Tuning an antibody Fv against cofilin-1B

The target is cofilin-1B from Dictyostelium discoideum: MSSGIALAPNCVSTFNDLKLGRKYGGIIYRISDDSKEIIVDSTLPAGCSFDEFTKCLPENECRYVVLDYQYKEEGAQKSKICFVAWCPDTANIKKKMMATSSKDSLRKACVGIQVEIQGTDASEVKDSCFYEKCTKI

The starting Fv, with heavy (HC) and light (LC) chains each numbered sequentially: VH: EVQLVQSGAEVKKPGESLKISCKGSGYNFAEYAIGWVRQMPGKGLEWMGLIFPYKSDTEYSPSFQGQVTISADKSITTAYLQWSSLKASDTAMYYCARVNPGLSFALDSWGQGTLVTVSS VL: DIVMTQTPLSSPVTLGQPASISCRSSQSLLENNGYNALSWLQQRPGQPPRLLIYEASSRFSGVPDRFSGSGAGTDFTLKISRVEAEDVGVYYCMQTFESPWTFGGGTKVEIK

Every structure and binding outcome here is predicted from a modelled interface, not measured.

What does HC E31W do to a glutamate that rests on target T100, near the like charge of D104?

Prediction: The swap is neutral, so the starting design remains the reference. Tryptophan touches both target residues, but removing the apparent repulsion seems to count for little.

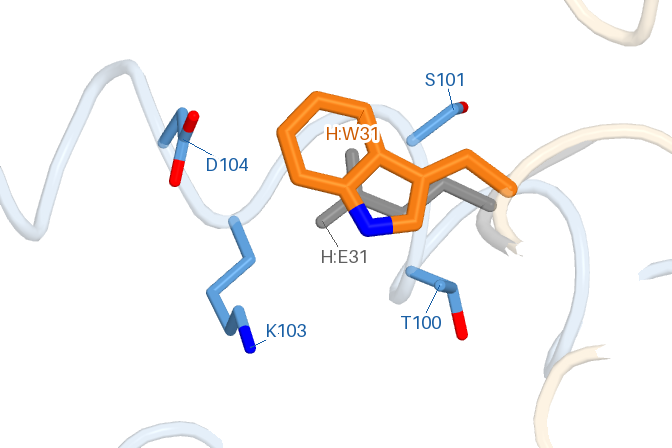
HC E31W beside target T100 and D104, with the old side chain gray, the new one orange and target residues blue. Throughout, dashed lines are the polar contacts of just the one model drawn; the text goes by what most predictions agree on, which may be fewer bonds.

How does LC N33R fare, replacing an asparagine that lies against target S35?

Prediction: The modelled interface holds level, and the swap is dropped. Arginine reaches target D33 and D34 and hydrogen-bonds to S35, though restraining such a flexible side chain may offset those gains.

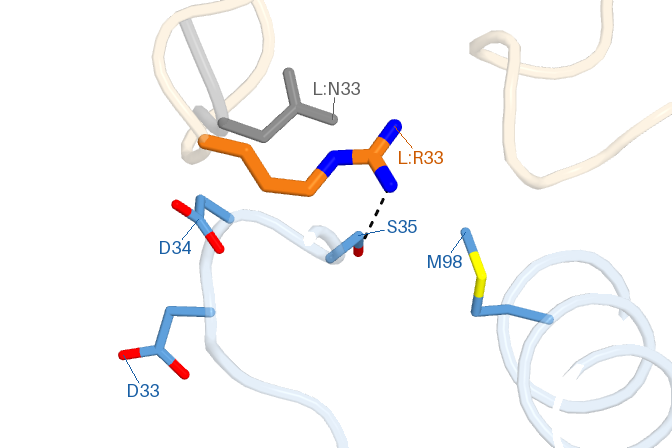
LC N33R with target D33, D34 and S35.

What about HC Y32Q+E59Y+P101Y? In the reference, Y32 hydrogen-bonds to the target's M1 backbone, E59 touches target I93, and P101 sits against target M97, M98 and S101.

Prediction: This step comes out behind. The pose shifts, and HC Q32 has no steady partner. HC Y59 hydrogen-bonds to target K96 and HC Y101 to target S3, but Y101 leaves the methionines. Lost nonpolar packing may contribute, though no swap is isolated.

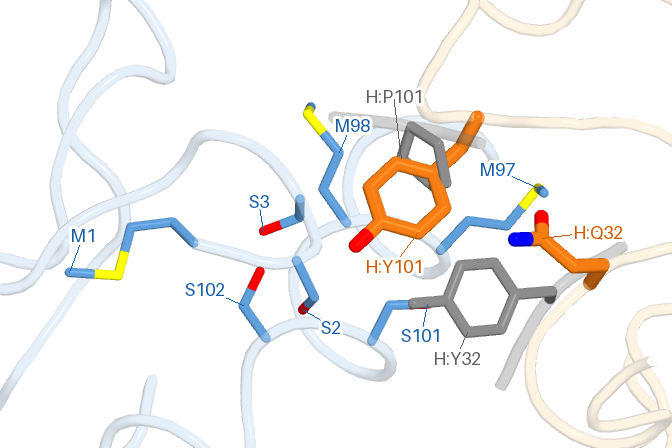
HC Y32Q+P101Y near target M1, S3, M97, M98 and S101.

Where does HC E31N+P101W+F105R lead? E31 touches target T100, P101 and F105 share target M97 and M98, and F105 also meets target K94.

Prediction: A far weaker binder is expected. The Fv has no reliable placement, so its contacts cannot be read. Crowding bulk and charge onto the methionine patch is a plausible cause.

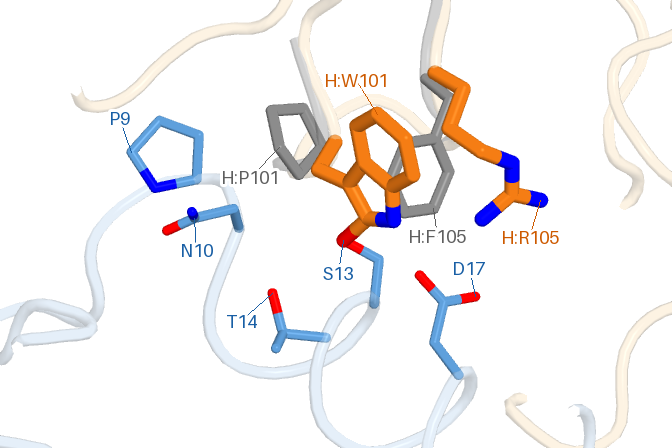
HC P101W+F105R, with the old binder laid onto the new pose, near target N10, S13, T14 and D17.

What follows from HC E31S+F105W plus LC F97A? E31 meets target T100, F105 covers target K94, M97 and M98, and F97 hydrogen-bonds to K94 through its backbone.

Prediction: The combination is neutral and is not kept. HC S31 and W105 retain the old packing partners, while LC A97 only grazes target K94. New hydrogen bonds, from HC N28 to target D104 and LC Y54 to target S2, may compensate.

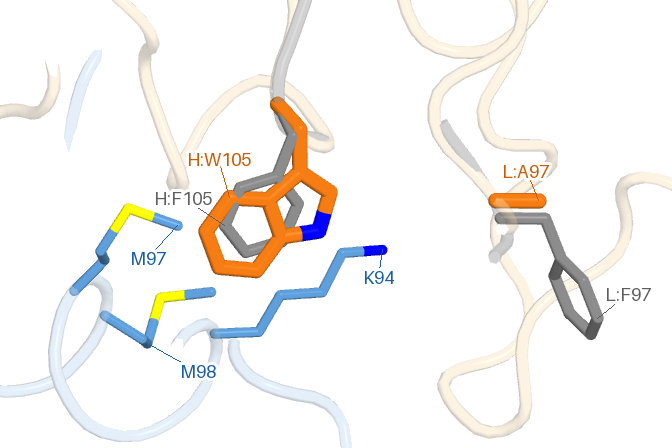
HC F105W and LC F97A around target K94, M97 and M98.

How about HC D57Y+E59Y+P101N? D57 forms a salt bridge with target K96 and, like E59, touches target I93, while P101 lies on the methionines.

Prediction: The design comes out about even, and the reference stays. In a shifted pose, HC Y57 lies against target I93 and K96, HC Y59 loses steady contact, and HC N101 hydrogen-bonds to target S101. New packing by HC A33 and L50 may balance the losses.

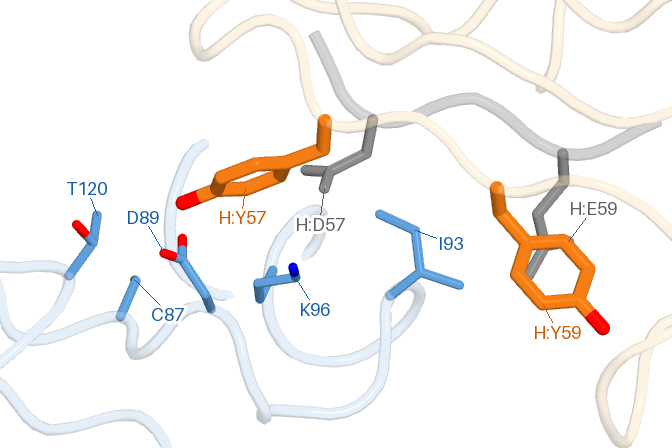
HC D57Y+E59Y near target I93 and K96.

What happens with LC N33S, which shortens the side chain touching target S35?

Prediction: The modelled interface improves slightly, making this the new reference. Serine rests against target D34 instead. A small residue may fit this loop more easily, but the contacts offer no clear explanation.

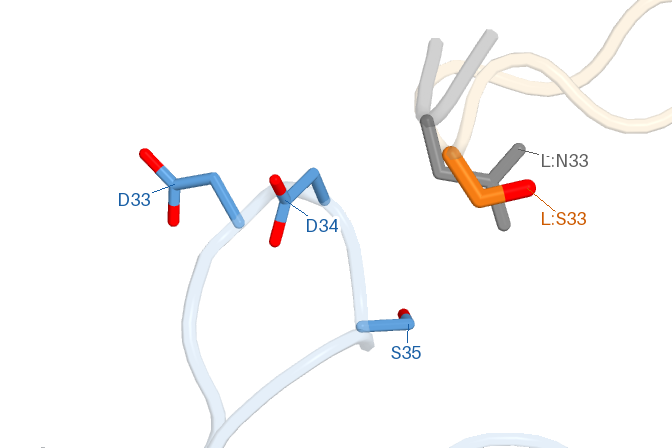
LC N33S beside target D33, D34 and S35.

What comes of HC P101S+F105E plus LC E31Q? Here P101 touches target M97 and M98, F105 touches target K94 and M97, and LC E31 forms a salt bridge with K94.

Prediction: The set is deleterious. HC S101 keeps the methionine contacts. HC E105 takes over the bridge to target K94 but leaves M97, and LC F97 loses its hydrogen bond. The relocated charge pair probably cannot replace aromatic packing.

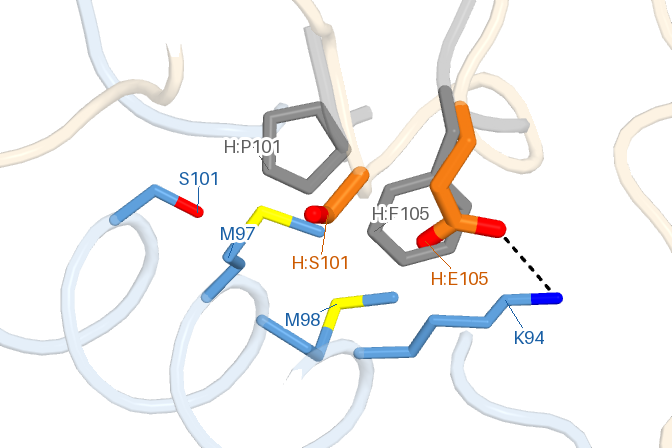
HC P101S+F105E with target K94, M97 and M98.

How does LC E31N+S33E+Y35N play out, changing the bridge to target K94 and the residues touching target D34 and K36?

Prediction: Binding is expected to weaken. LC E33 hydrogen-bonds to target S35, but LC N31 disengages and LC N35 scarcely reaches target K36. The missing salt bridge may matter, as may putting an acid beside target D34.

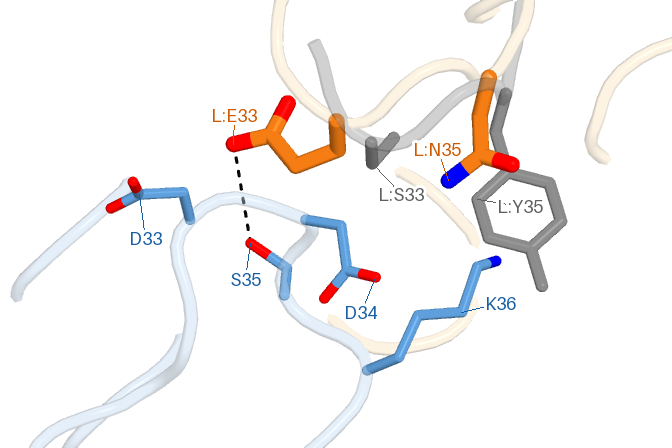
LC S33E+Y35N along target D34, S35 and K36.

What if HC K55D reverses the charge of a lysine that touches target T120 and pairs with target E124?

Prediction: This swap comes out ahead and joins the reference. Aspartate forms a salt bridge with target K96, already the partner of HC D57. Surrounding that lysine with acids seems to outweigh both the old pairing and the nearby negative charge of target D89.

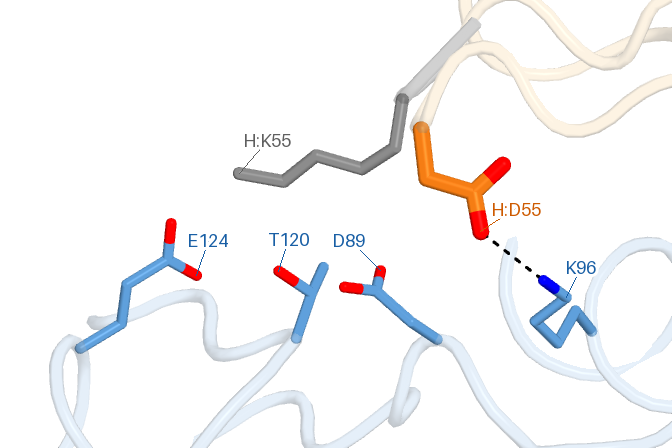
HC K55D among target D89, K96, T120 and E124.

What does HC Y32L+D57W+F105W bring? Y32 now lacks a steady partner, D57 touches target I93 and bridges to K96, and F105 covers target K94, M97 and M98.

Prediction: The modelled interface deteriorates sharply. The pose shifts and HC L32 finds target S2 and S101, but HC W57 loses target K96 and HC W105 loses target M98. An earlier step gave up the D57 bridge without penalty, so the combined bulk may be the larger problem.

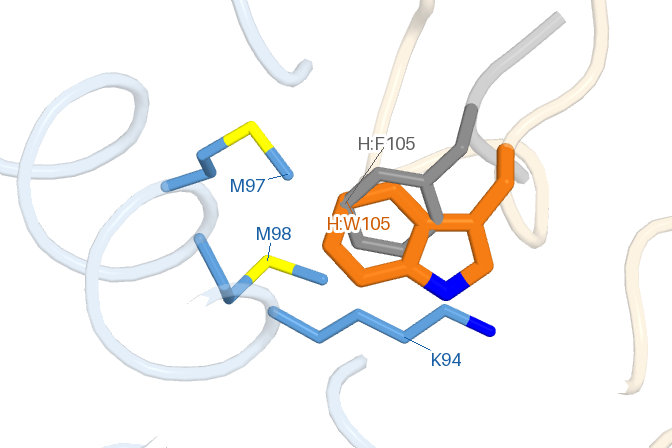
HC F105W against target K94, M97 and M98.

And HC P101K+G102K plus LC S33N? P101 lies on the methionines, while G102 only brushes target S3, and S33 skims target D34 and K36.

Prediction: The variant falls behind the reference. HC K101 touches target M97 and S101 but loses M98, HC K102 makes a backbone hydrogen bond with target S2, and LC N33 hardly engages. Charge near the methionines and undoing the serine swap could both contribute.

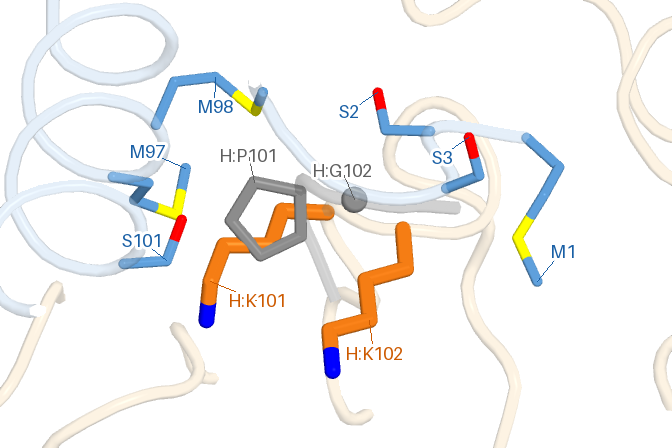
HC P101K+G102K near target S2, M97, M98 and S101.

What is the effect of HC E31N+F52L+L103F? E31 still sits on target T100 near D104, F52 spans target I93, K96, M97 and T100, and L103 has no steady contact.

Prediction: A stronger binder is expected, and it becomes the reference. The HC N31 backbone hydrogen-bonds to target T100 and S101, HC L52 keeps target K96 and M97, and HC F103 just skims the target's N-terminus. The smaller leucine may let the neighbouring loop settle against the helix, though the credit cannot be divided.

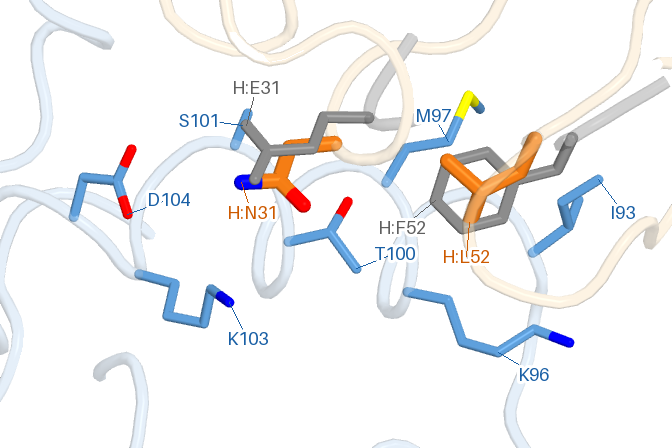
HC E31N+F52L beside target K96, M97, T100 and S101.

What does HC N28T change, at a position that grazes target D104?

Prediction: The swap is neutral and is left out. Threonine hydrogen-bonds to target D104, but at the interface's edge this may merely replace a bond to water.

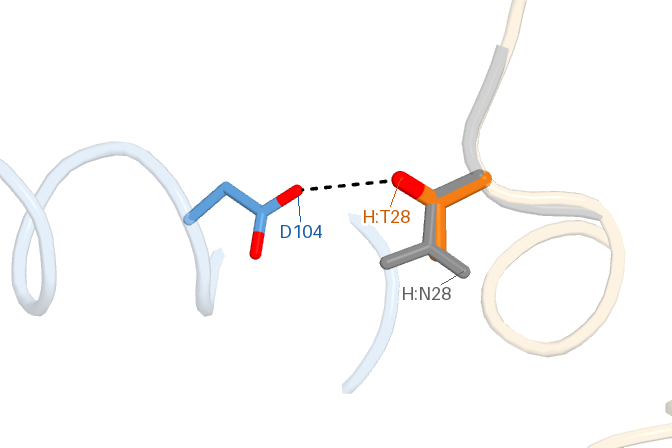
HC N28T with target D104.

How does LC N36Y fare, where the asparagine has no steady target partner?

Prediction: Expected binding is about the same, and the reference stands. LC W101 gains contact with target M97, but the tyrosine itself stays unengaged, which probably explains the lack of effect.

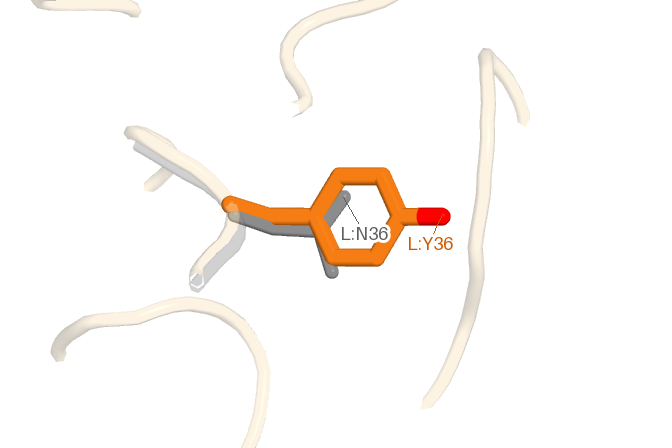
LC N36Y, with no target residue close enough to draw.

What results from HC L52F+N100Y plus LC W101Y? L52 touches target K96 and M97, N100 brushes target S3, and W101 lightly meets target K94 and M97.

Prediction: The combination is strongly deleterious. HC F52 regains target I93 and T100, yet HC N31 loses its backbone hydrogen bonds and neither tyrosine engages much. This fits a benefit from leucine at HC 52, although the tyrosines could also disturb the Fv's own packing.

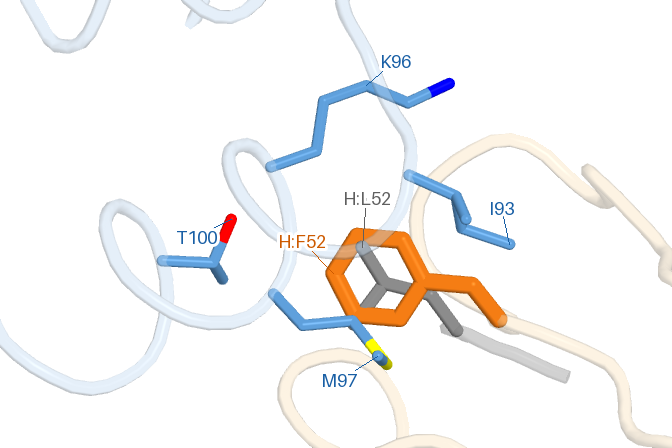
HC L52F against target I93, K96, M97 and T100.

The best design carries HC E31N+F52L+K55D+L103F plus LC N33S and comes out far ahead of the start in the prediction: VH: EVQLVQSGAEVKKPGESLKISCKGSGYNFANYAIGWVRQMPGKGLEWMGLILPYDSDTEYSPSFQGQVTISADKSITTAYLQWSSLKASDTAMYYCARVNPGFSFALDSWGQGTLVTVSS VL: DIVMTQTPLSSPVTLGQPASISCRSSQSLLENSGYNALSWLQQRPGQPPRLLIYEASSRFSGVPDRFSGSGAGTDFTLKISRVEAEDVGVYYCMQTFESPWTFGGGTKVEIK

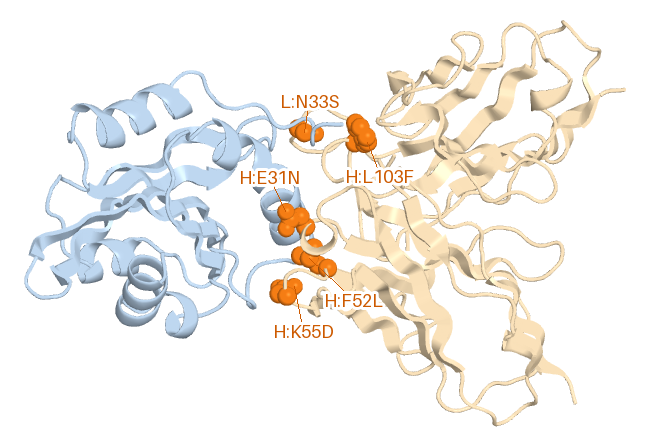
The final complex, with the target pale blue, the binder pale orange and side chains that differ from the start as orange spheres.

The predictions favor a binder that covers the target's helix from I93 to S101, with nonpolar side chains over its methionines and acids beside its lysines. HC P101 and the aromatic F105 cover target M97 and M98, while HC A33, L50 and L52 add packing on M97. HC D55 and D57 pair with target K96. LC E31 pairs with target K94, supported by the backbones of LC T96 and F97.

The clearest single-swap evidence supports aspartate at HC 55 and, slightly, serine at LC 33. Asparagine at HC 31, leucine at HC 52 and phenylalanine at HC 103 are favored as a group. The predictions disfavor combinations that put charge on the methionine patch, leave target K94 without an acid, or place tryptophan at both HC 57 and 105. Extra contacts at the rim bring little predicted gain on their own.